# Supplementary Note: Residue swaps in a helical minibinder against a polyketide cyclase

## The starting design and how it sits

The target is a polyketide cyclase from the Bacteroidota/Chlorobiota group; the chain used here may be one domain of it. The binder is a 79-residue minibinder.

Target sequence: MIRVPAEVQRAFALPVSPEAAFALMRDVPAWGALFPNVARITALEEDVWQWDMKPLGPPGFEARTVYACRYVFNAEAHEVTWTPEPGVGNATFAGGVRFAPEASGGGTAGTLWLDAALDIPAPRFMGGIVRPAVAFEFGRMTDQFLSRLETAVRDL

Starting design: MSESYSEERKKLIDEMIEKMDKIFDAFSEGASEKARKKIEKERKAAKDFAKSAAENDDSVSLLDILLKIIFAFVDVRKL

Every structure and every outcome below is computed; none comes from a binding measurement.

The binder lays two helices against the target. Its helix 1 runs along the target's long helix, where Tyr5, Glu8, Arg9 and Leu12 meet target Phe136, Met16 meets target Ala133, Lys19 meets target Ile129 and Ile23 meets target Phe125. Its helix 3 covers the groove between that target helix and nearby loops. There, Leu62, Leu63 and Leu66 face the target helix, while Leu67, Ile70 and Phe71 reach target Phe61 and its neighbors. Asp64 hydrogen-bonds through its side chain to the backbone of target Gly57.

Each design below is compared with the reference, meaning the best design so far. The starting design is the first reference.

## Ser61Thr

Ser61 lies in the loop just before binder helix 3, with only slight contact to target Leu56, Glu137 and Arg140. The swap adds one methyl group and keeps the hydroxyl. Summed up in a word, its predicted effect is neutral, and the reference stands. Thr61 now packs against target Glu137, but a methyl beside a charged residue probably offers little.

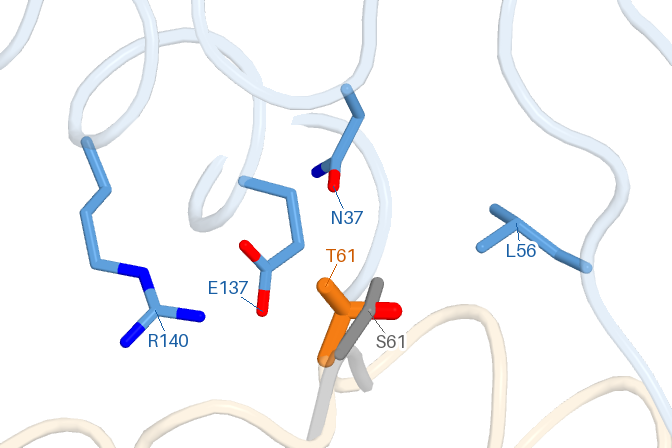
Ser61Thr, with the old side chain in gray, the new one in orange and target residues Leu56, Glu137 and Arg140 in blue. Each close-up shows one of several predicted models, with close polar atoms joined by dashes; the description keeps to bonds found in a majority of the models.

## Arg9Tyr

Arg9, on binder helix 1, packs on target Phe136 but sits near target Arg140, a like charge. The swap trades the charge for an aromatic ring. It seems not to matter for predicted binding, so the reference is kept. Tyr9 still covers Phe136 and also packs on Arg140; the retained Phe136 contact may be why so little changes.

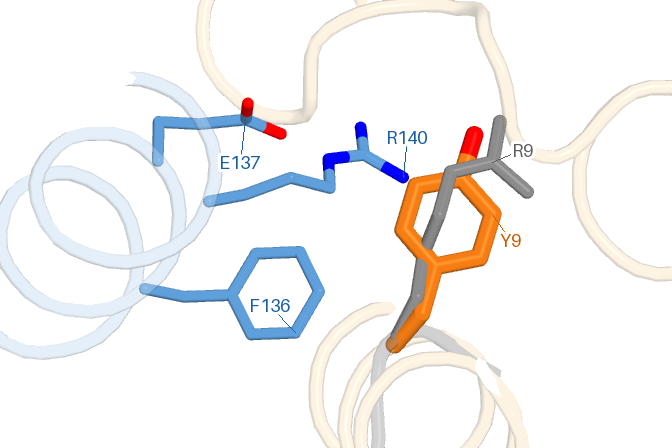
Arg9Tyr on binder helix 1, near target Phe136 and Arg140.

## Leu62Phe + Asp64Leu

Both residues sit at the start of binder helix 3. Leu62 packs on target Ala133, Phe136 and Glu137, and its backbone hydrogen-bonds to Glu137. Asp64 packs on target Leu56 and makes the side-chain hydrogen bond to the Gly57 backbone. With both swaps applied, binding is predicted to go down by a large margin, and the design is dropped. Neither new side chain can be placed with confidence. Leucine cannot make the hydrogen bond that Asp64 made, which may contribute, but the two swaps cannot be separated here.

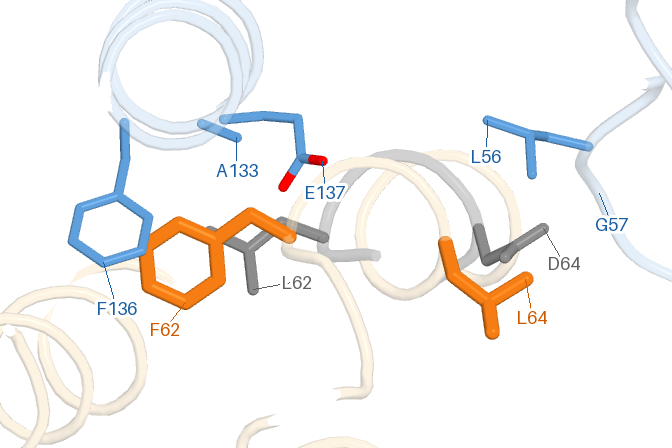
Leu62Phe + Asp64Leu, beside target Leu56, Gly57, Ala133, Phe136 and Glu137.

## Tyr5Arg + Leu67Ile

Tyr5, near the start of binder helix 1, packs on target Phe136, Gly139, Arg140 and Asp143, with hydrogen bonds to Asp143 and the Gly139 backbone. Leu67, on binder helix 3, fills a pocket lined by target Leu56, Gly57, Phe61, Ala63 and Pro121. The predicted interface is likely equal to that of the reference, which remains in place. Arg5 forms a salt bridge with target Asp143 but comes close to target Arg10, while Ile67 keeps only the Phe61 contact. Attraction and repulsion at position 5 may partly offset each other.

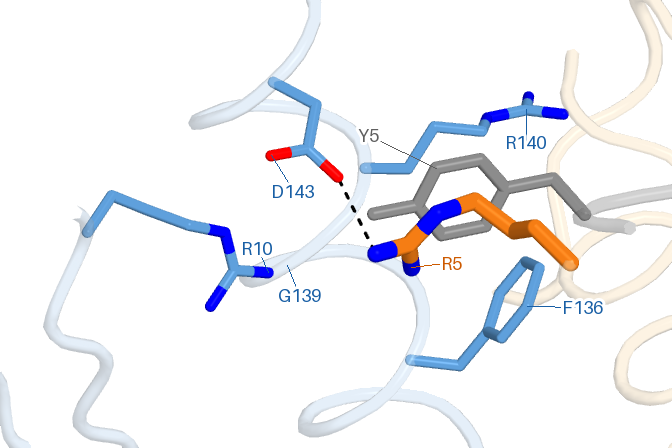
Tyr5Arg, near target Arg10, Phe136, Arg140 and Asp143.

## Lys19Phe

Lys19, midway along binder helix 1, rests its side chain on target Ile129. The swap replaces a charged chain with an aromatic, apolar one. It is predicted to stabilize the complex with the target, a plain improvement, and this design becomes the new reference. Phe19 packs on target Phe125, Met126 and Ile129. The likely reason is that an apolar ring suits this greasy stretch better than a lysine does.

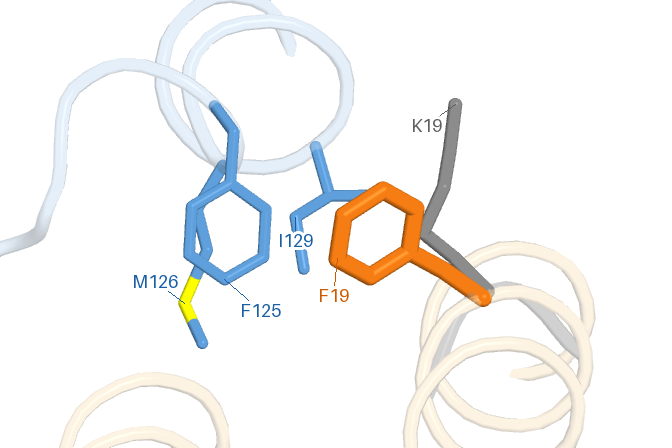
Lys19Phe against target Phe125, Met126 and Ile129.

## Met1Asp

Met1, at the flexible start of the binder, packs on target Arg140. The swap brings in a negative charge. Following it, predicted binding is unaltered, and the Phe19 design remains the reference. Asp1 makes no steady contact with the target, so its charge apparently goes unused, and the lost methionine contact seems to have counted for little.

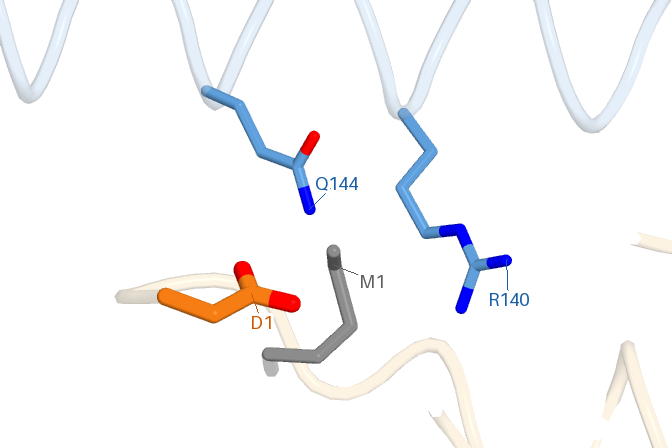
Met1Asp at the start of the binder, near target Arg140.

## Leu66Arg + Ile70Val

Both positions are on binder helix 3. Leu66 packs on target Ile129, Val130 and Ala133; Ile70 packs on target Phe61, Pro121 and Ala122. In a word, the pair is predicted to be worse, and by a wide margin, so it is not carried forward. Arg66 keeps Val130 and hydrogen-bonds to the Pro121 backbone, while Val70 shifts to target Ala122, Pro123 and Met126. Asp64 also loses its contacts with Leu56 and Gly57. A charged side chain among apolar target residues is a plausible cause, though this pair alone does not isolate it.

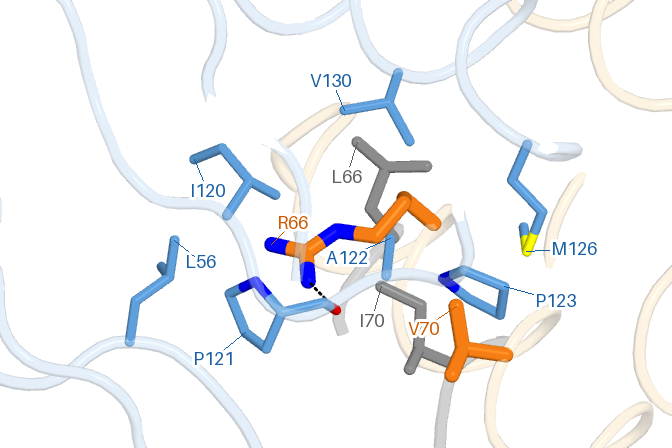
Leu66Arg + Ile70Val on binder helix 3, near target Pro121, Ala122, Pro123, Met126 and Val130.

## Tyr5Ala + Phe71Ser

Tyr5 still has its contacts with target Phe136, Gly139, Arg140 and Asp143, including both hydrogen bonds. Phe71, on binder helix 3, packs on target Pro58 and Phe61. Both swaps cut a large aromatic down to a small side chain. Together they seem to help predicted binding, and the design becomes the reference. The contacts do not readily explain this: Ala5 only grazes Phe136 and Ser71 keeps just Phe61. Elsewhere, the backbone of Val60 gains a hydrogen bond to target Arg140, and Val74 now packs on Phe61. The gain belongs to the pair, not to either swap.

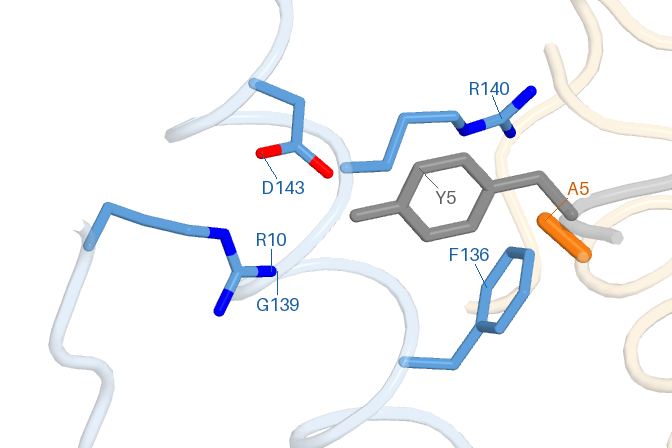
Tyr5Ala on binder helix 1, near target Phe136, Gly139, Arg140 and Asp143.

## Glu15Ile + Ser61Thr

Glu15, on binder helix 1, has only a marginal contact with target Ile129, and Ser61 lightly touches target Glu137 and Arg140. If both swaps are applied, predicted binding stays flat, and the reference is unchanged. Ile15 gains nothing over Glu15, and Thr61 packs on Glu137 as it did before. An apolar side chain probably helps little where it hardly reaches the target.

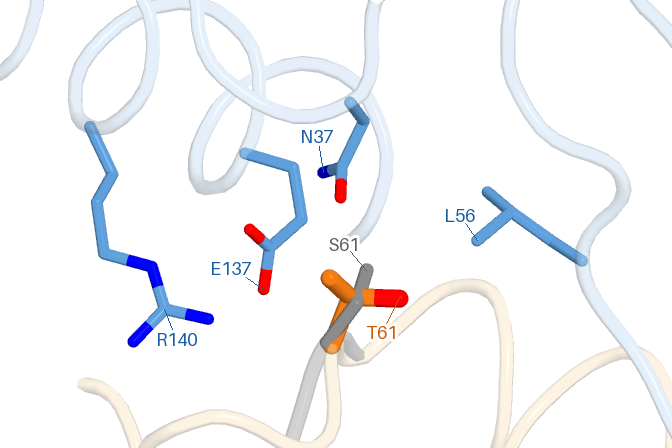
Ser61Thr, from the Glu15Ile + Ser61Thr design, near target Glu137 and Arg140.

## Ile23Val + Ile70Ala

Ile23, toward the end of binder helix 1, packs on target Phe125. Ile70 touches target Phe61, Pro121 and Ala122. Both swaps shorten an apolar side chain. The predicted interface is likely equal to the reference's, so nothing is carried forward. Val23 holds Phe125, and Ala70 keeps Phe61 and Ala122 while adding Met126. Both positions stay apolar, which may be enough here.

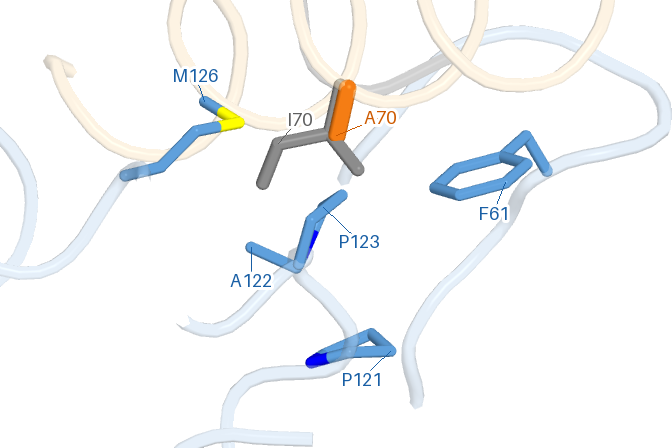
Ile70Ala, from the Ile23Val + Ile70Ala design, near target Phe61, Ala122 and Met126.

## Ser61Thr, alone on the current reference

This is the loop swap by itself, now with Phe19, Ala5 and Ser71 in place. Ser61 again has only light contact with target Glu137 and Arg140. The swap is predicted to leave the complex with the target unchanged, and the reference holds. Thr61 packs on Glu137, while the Val60 backbone hydrogen bond to Arg140 is lost; these small changes may simply cancel.

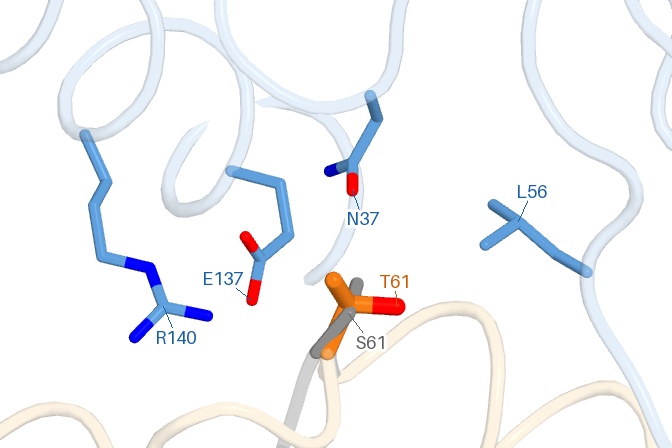
Ser61Thr on the current reference, near target Glu137 and Arg140.

## Leu63Ile + Ile70Ala

Leu63, on binder helix 3, packs on target Leu56 and Val134; Ile70 is as described above. Following the two swaps, predicted binding is unaltered, and the reference stays. Ile63 holds both contacts and adds Ala133, while Ala70 again touches Phe61, Ala122 and Met126. Leucine and isoleucine are similar in size and equally apolar, which fits the result.

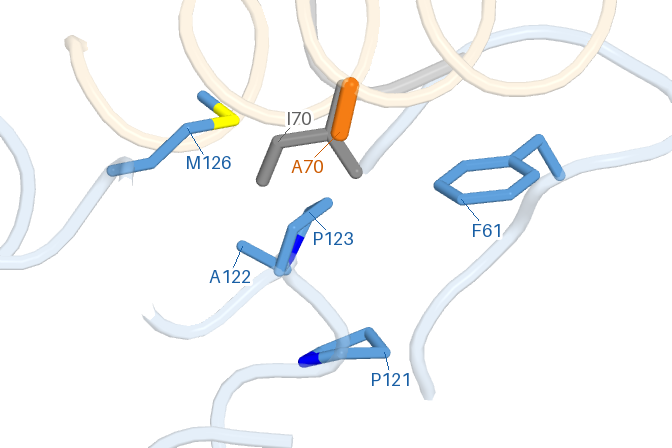
Ile70Ala, from the Leu63Ile + Ile70Ala design, near target Phe61, Ala122 and Met126.

## Leu62Tyr

Leu62 packs on target Ala133, Phe136 and Glu137, with its backbone hydrogen-bonded to Glu137. The swap tests a larger, partly polar ring by itself. In a word, the prediction is worse, and strongly so; the reference is kept. Tyr62 retains the backbone hydrogen bond, Phe136 and Glu137, and adds Arg140, but loses Ala133. Binder Arg9, Leu12 and Phe19 each lose a contact too. The ring is probably too bulky for this spot.

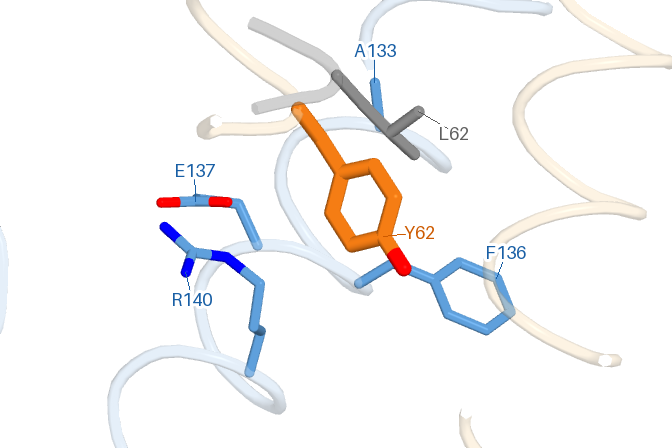
Leu62Tyr, near target Ala133, Phe136, Glu137 and Arg140.

## Leu63Ile

Here the change at position 63 stands alone, starting from a leucine on target Leu56 and Val134. It seems not to matter for predicted binding, and the reference is unchanged. Ile63 keeps both contacts and adds target Glu137. As in the earlier pair, one branched apolar side chain appears to do the other's job.

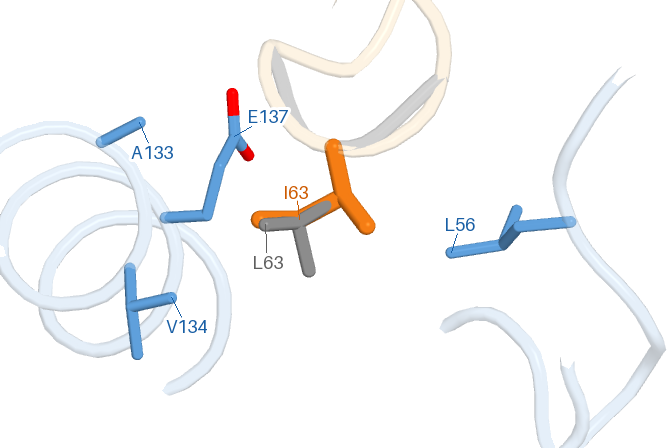
Leu63Ile, near target Leu56, Val134 and Glu137.

## Leu62Gly

This swap removes the Leu62 side chain, and with it any packing on target Ala133, Phe136 and Glu137. If it is applied, binding is predicted to go down sharply, so the design is set aside. Gly62 still makes the backbone hydrogen bond to Glu137, which suggests that this bond is not sufficient without the apolar side chain.

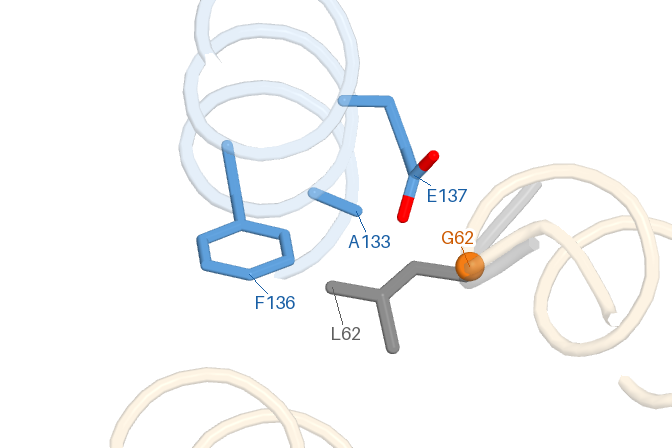
Leu62Gly, near target Ala133, Phe136 and Glu137.

## Ala5Lys

Ala5 only grazes target Phe136. The swap puts a long, positively charged chain there. The predicted interface is likely equal to that of the reference, which stays. Lys5 touches Phe136 just as lightly, so the added length and charge appear to find no useful partner.

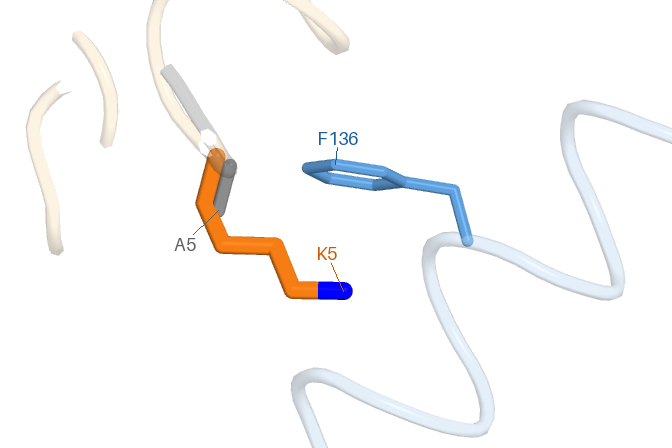
Ala5Lys, near target Phe136.

## Ile23Met

Ile23 packs on target Phe125. The swap offers a longer, more flexible apolar chain. It is predicted to leave the complex unchanged, and the reference is retained. Met23 keeps Phe125 and adds Met126, but Phe19 already covers that residue, so the extra contact may be redundant.

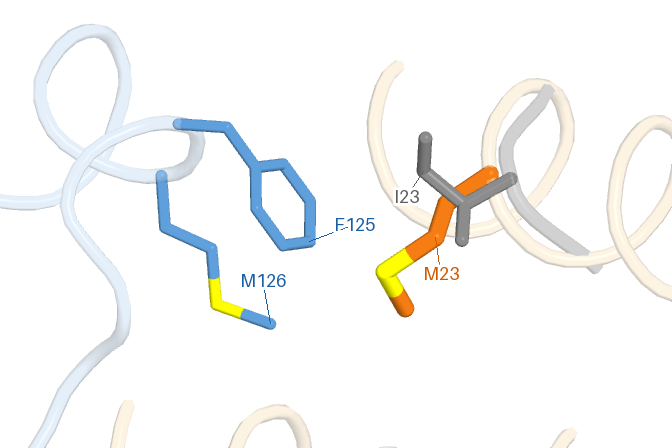
Ile23Met, near target Phe125 and Met126.

## The best design

The best design overall carries Tyr5Ala, Lys19Phe and Phe71Ser, and is predicted to be far better than the starting design.

Final design: MSESASEERKKLIDEMIEFMDKIFDAFSEGASEKARKKIEKERKAAKDFAKSAAENDDSVSLLDILLKIISAFVDVRKL

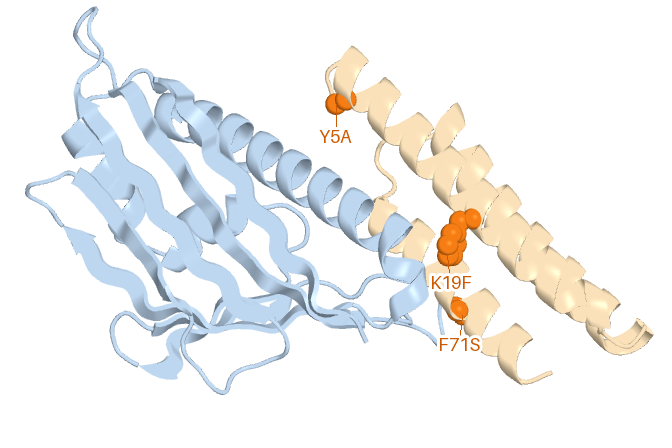
The whole complex, with the target in pale blue, the binder in pale orange and the side chains that differ from the start shown as orange spheres.

## What this target wants from a binder

The predictions favor an apolar face along the target's long helix. Position 62 is the most sensitive: leucine suits it, while tyrosine and glycine each cost a great deal alone, and phenylalanine fails alongside Asp64Leu. Position 19 favors an aromatic, apolar side chain over target Phe125, Met126 and Ile129.

Positions 23 and 63 need to be apolar but are not fussy about shape. Position 70 accepts alanine in two pairs. Leu67 fills its pocket well, though isoleucine is tolerated beside Tyr5Arg. Leu66 is best left apolar, since arginine there coincides with a large loss, and Asp64 is worth keeping for its hydrogen bond to the Gly57 backbone; both cautions rest on paired swaps.

Positions 1, 9 and 61 tolerate change, and Glu15Ile adds nothing visible beside Ser61Thr. Position 5 accepts several side chains, and trimming it together with position 71 is favored, for reasons the contacts leave open. The main things to avoid are bulk or a missing side chain at position 62, and, more tentatively, charge at position 66. A new contact at the rim is not, by itself, a sign of a better design.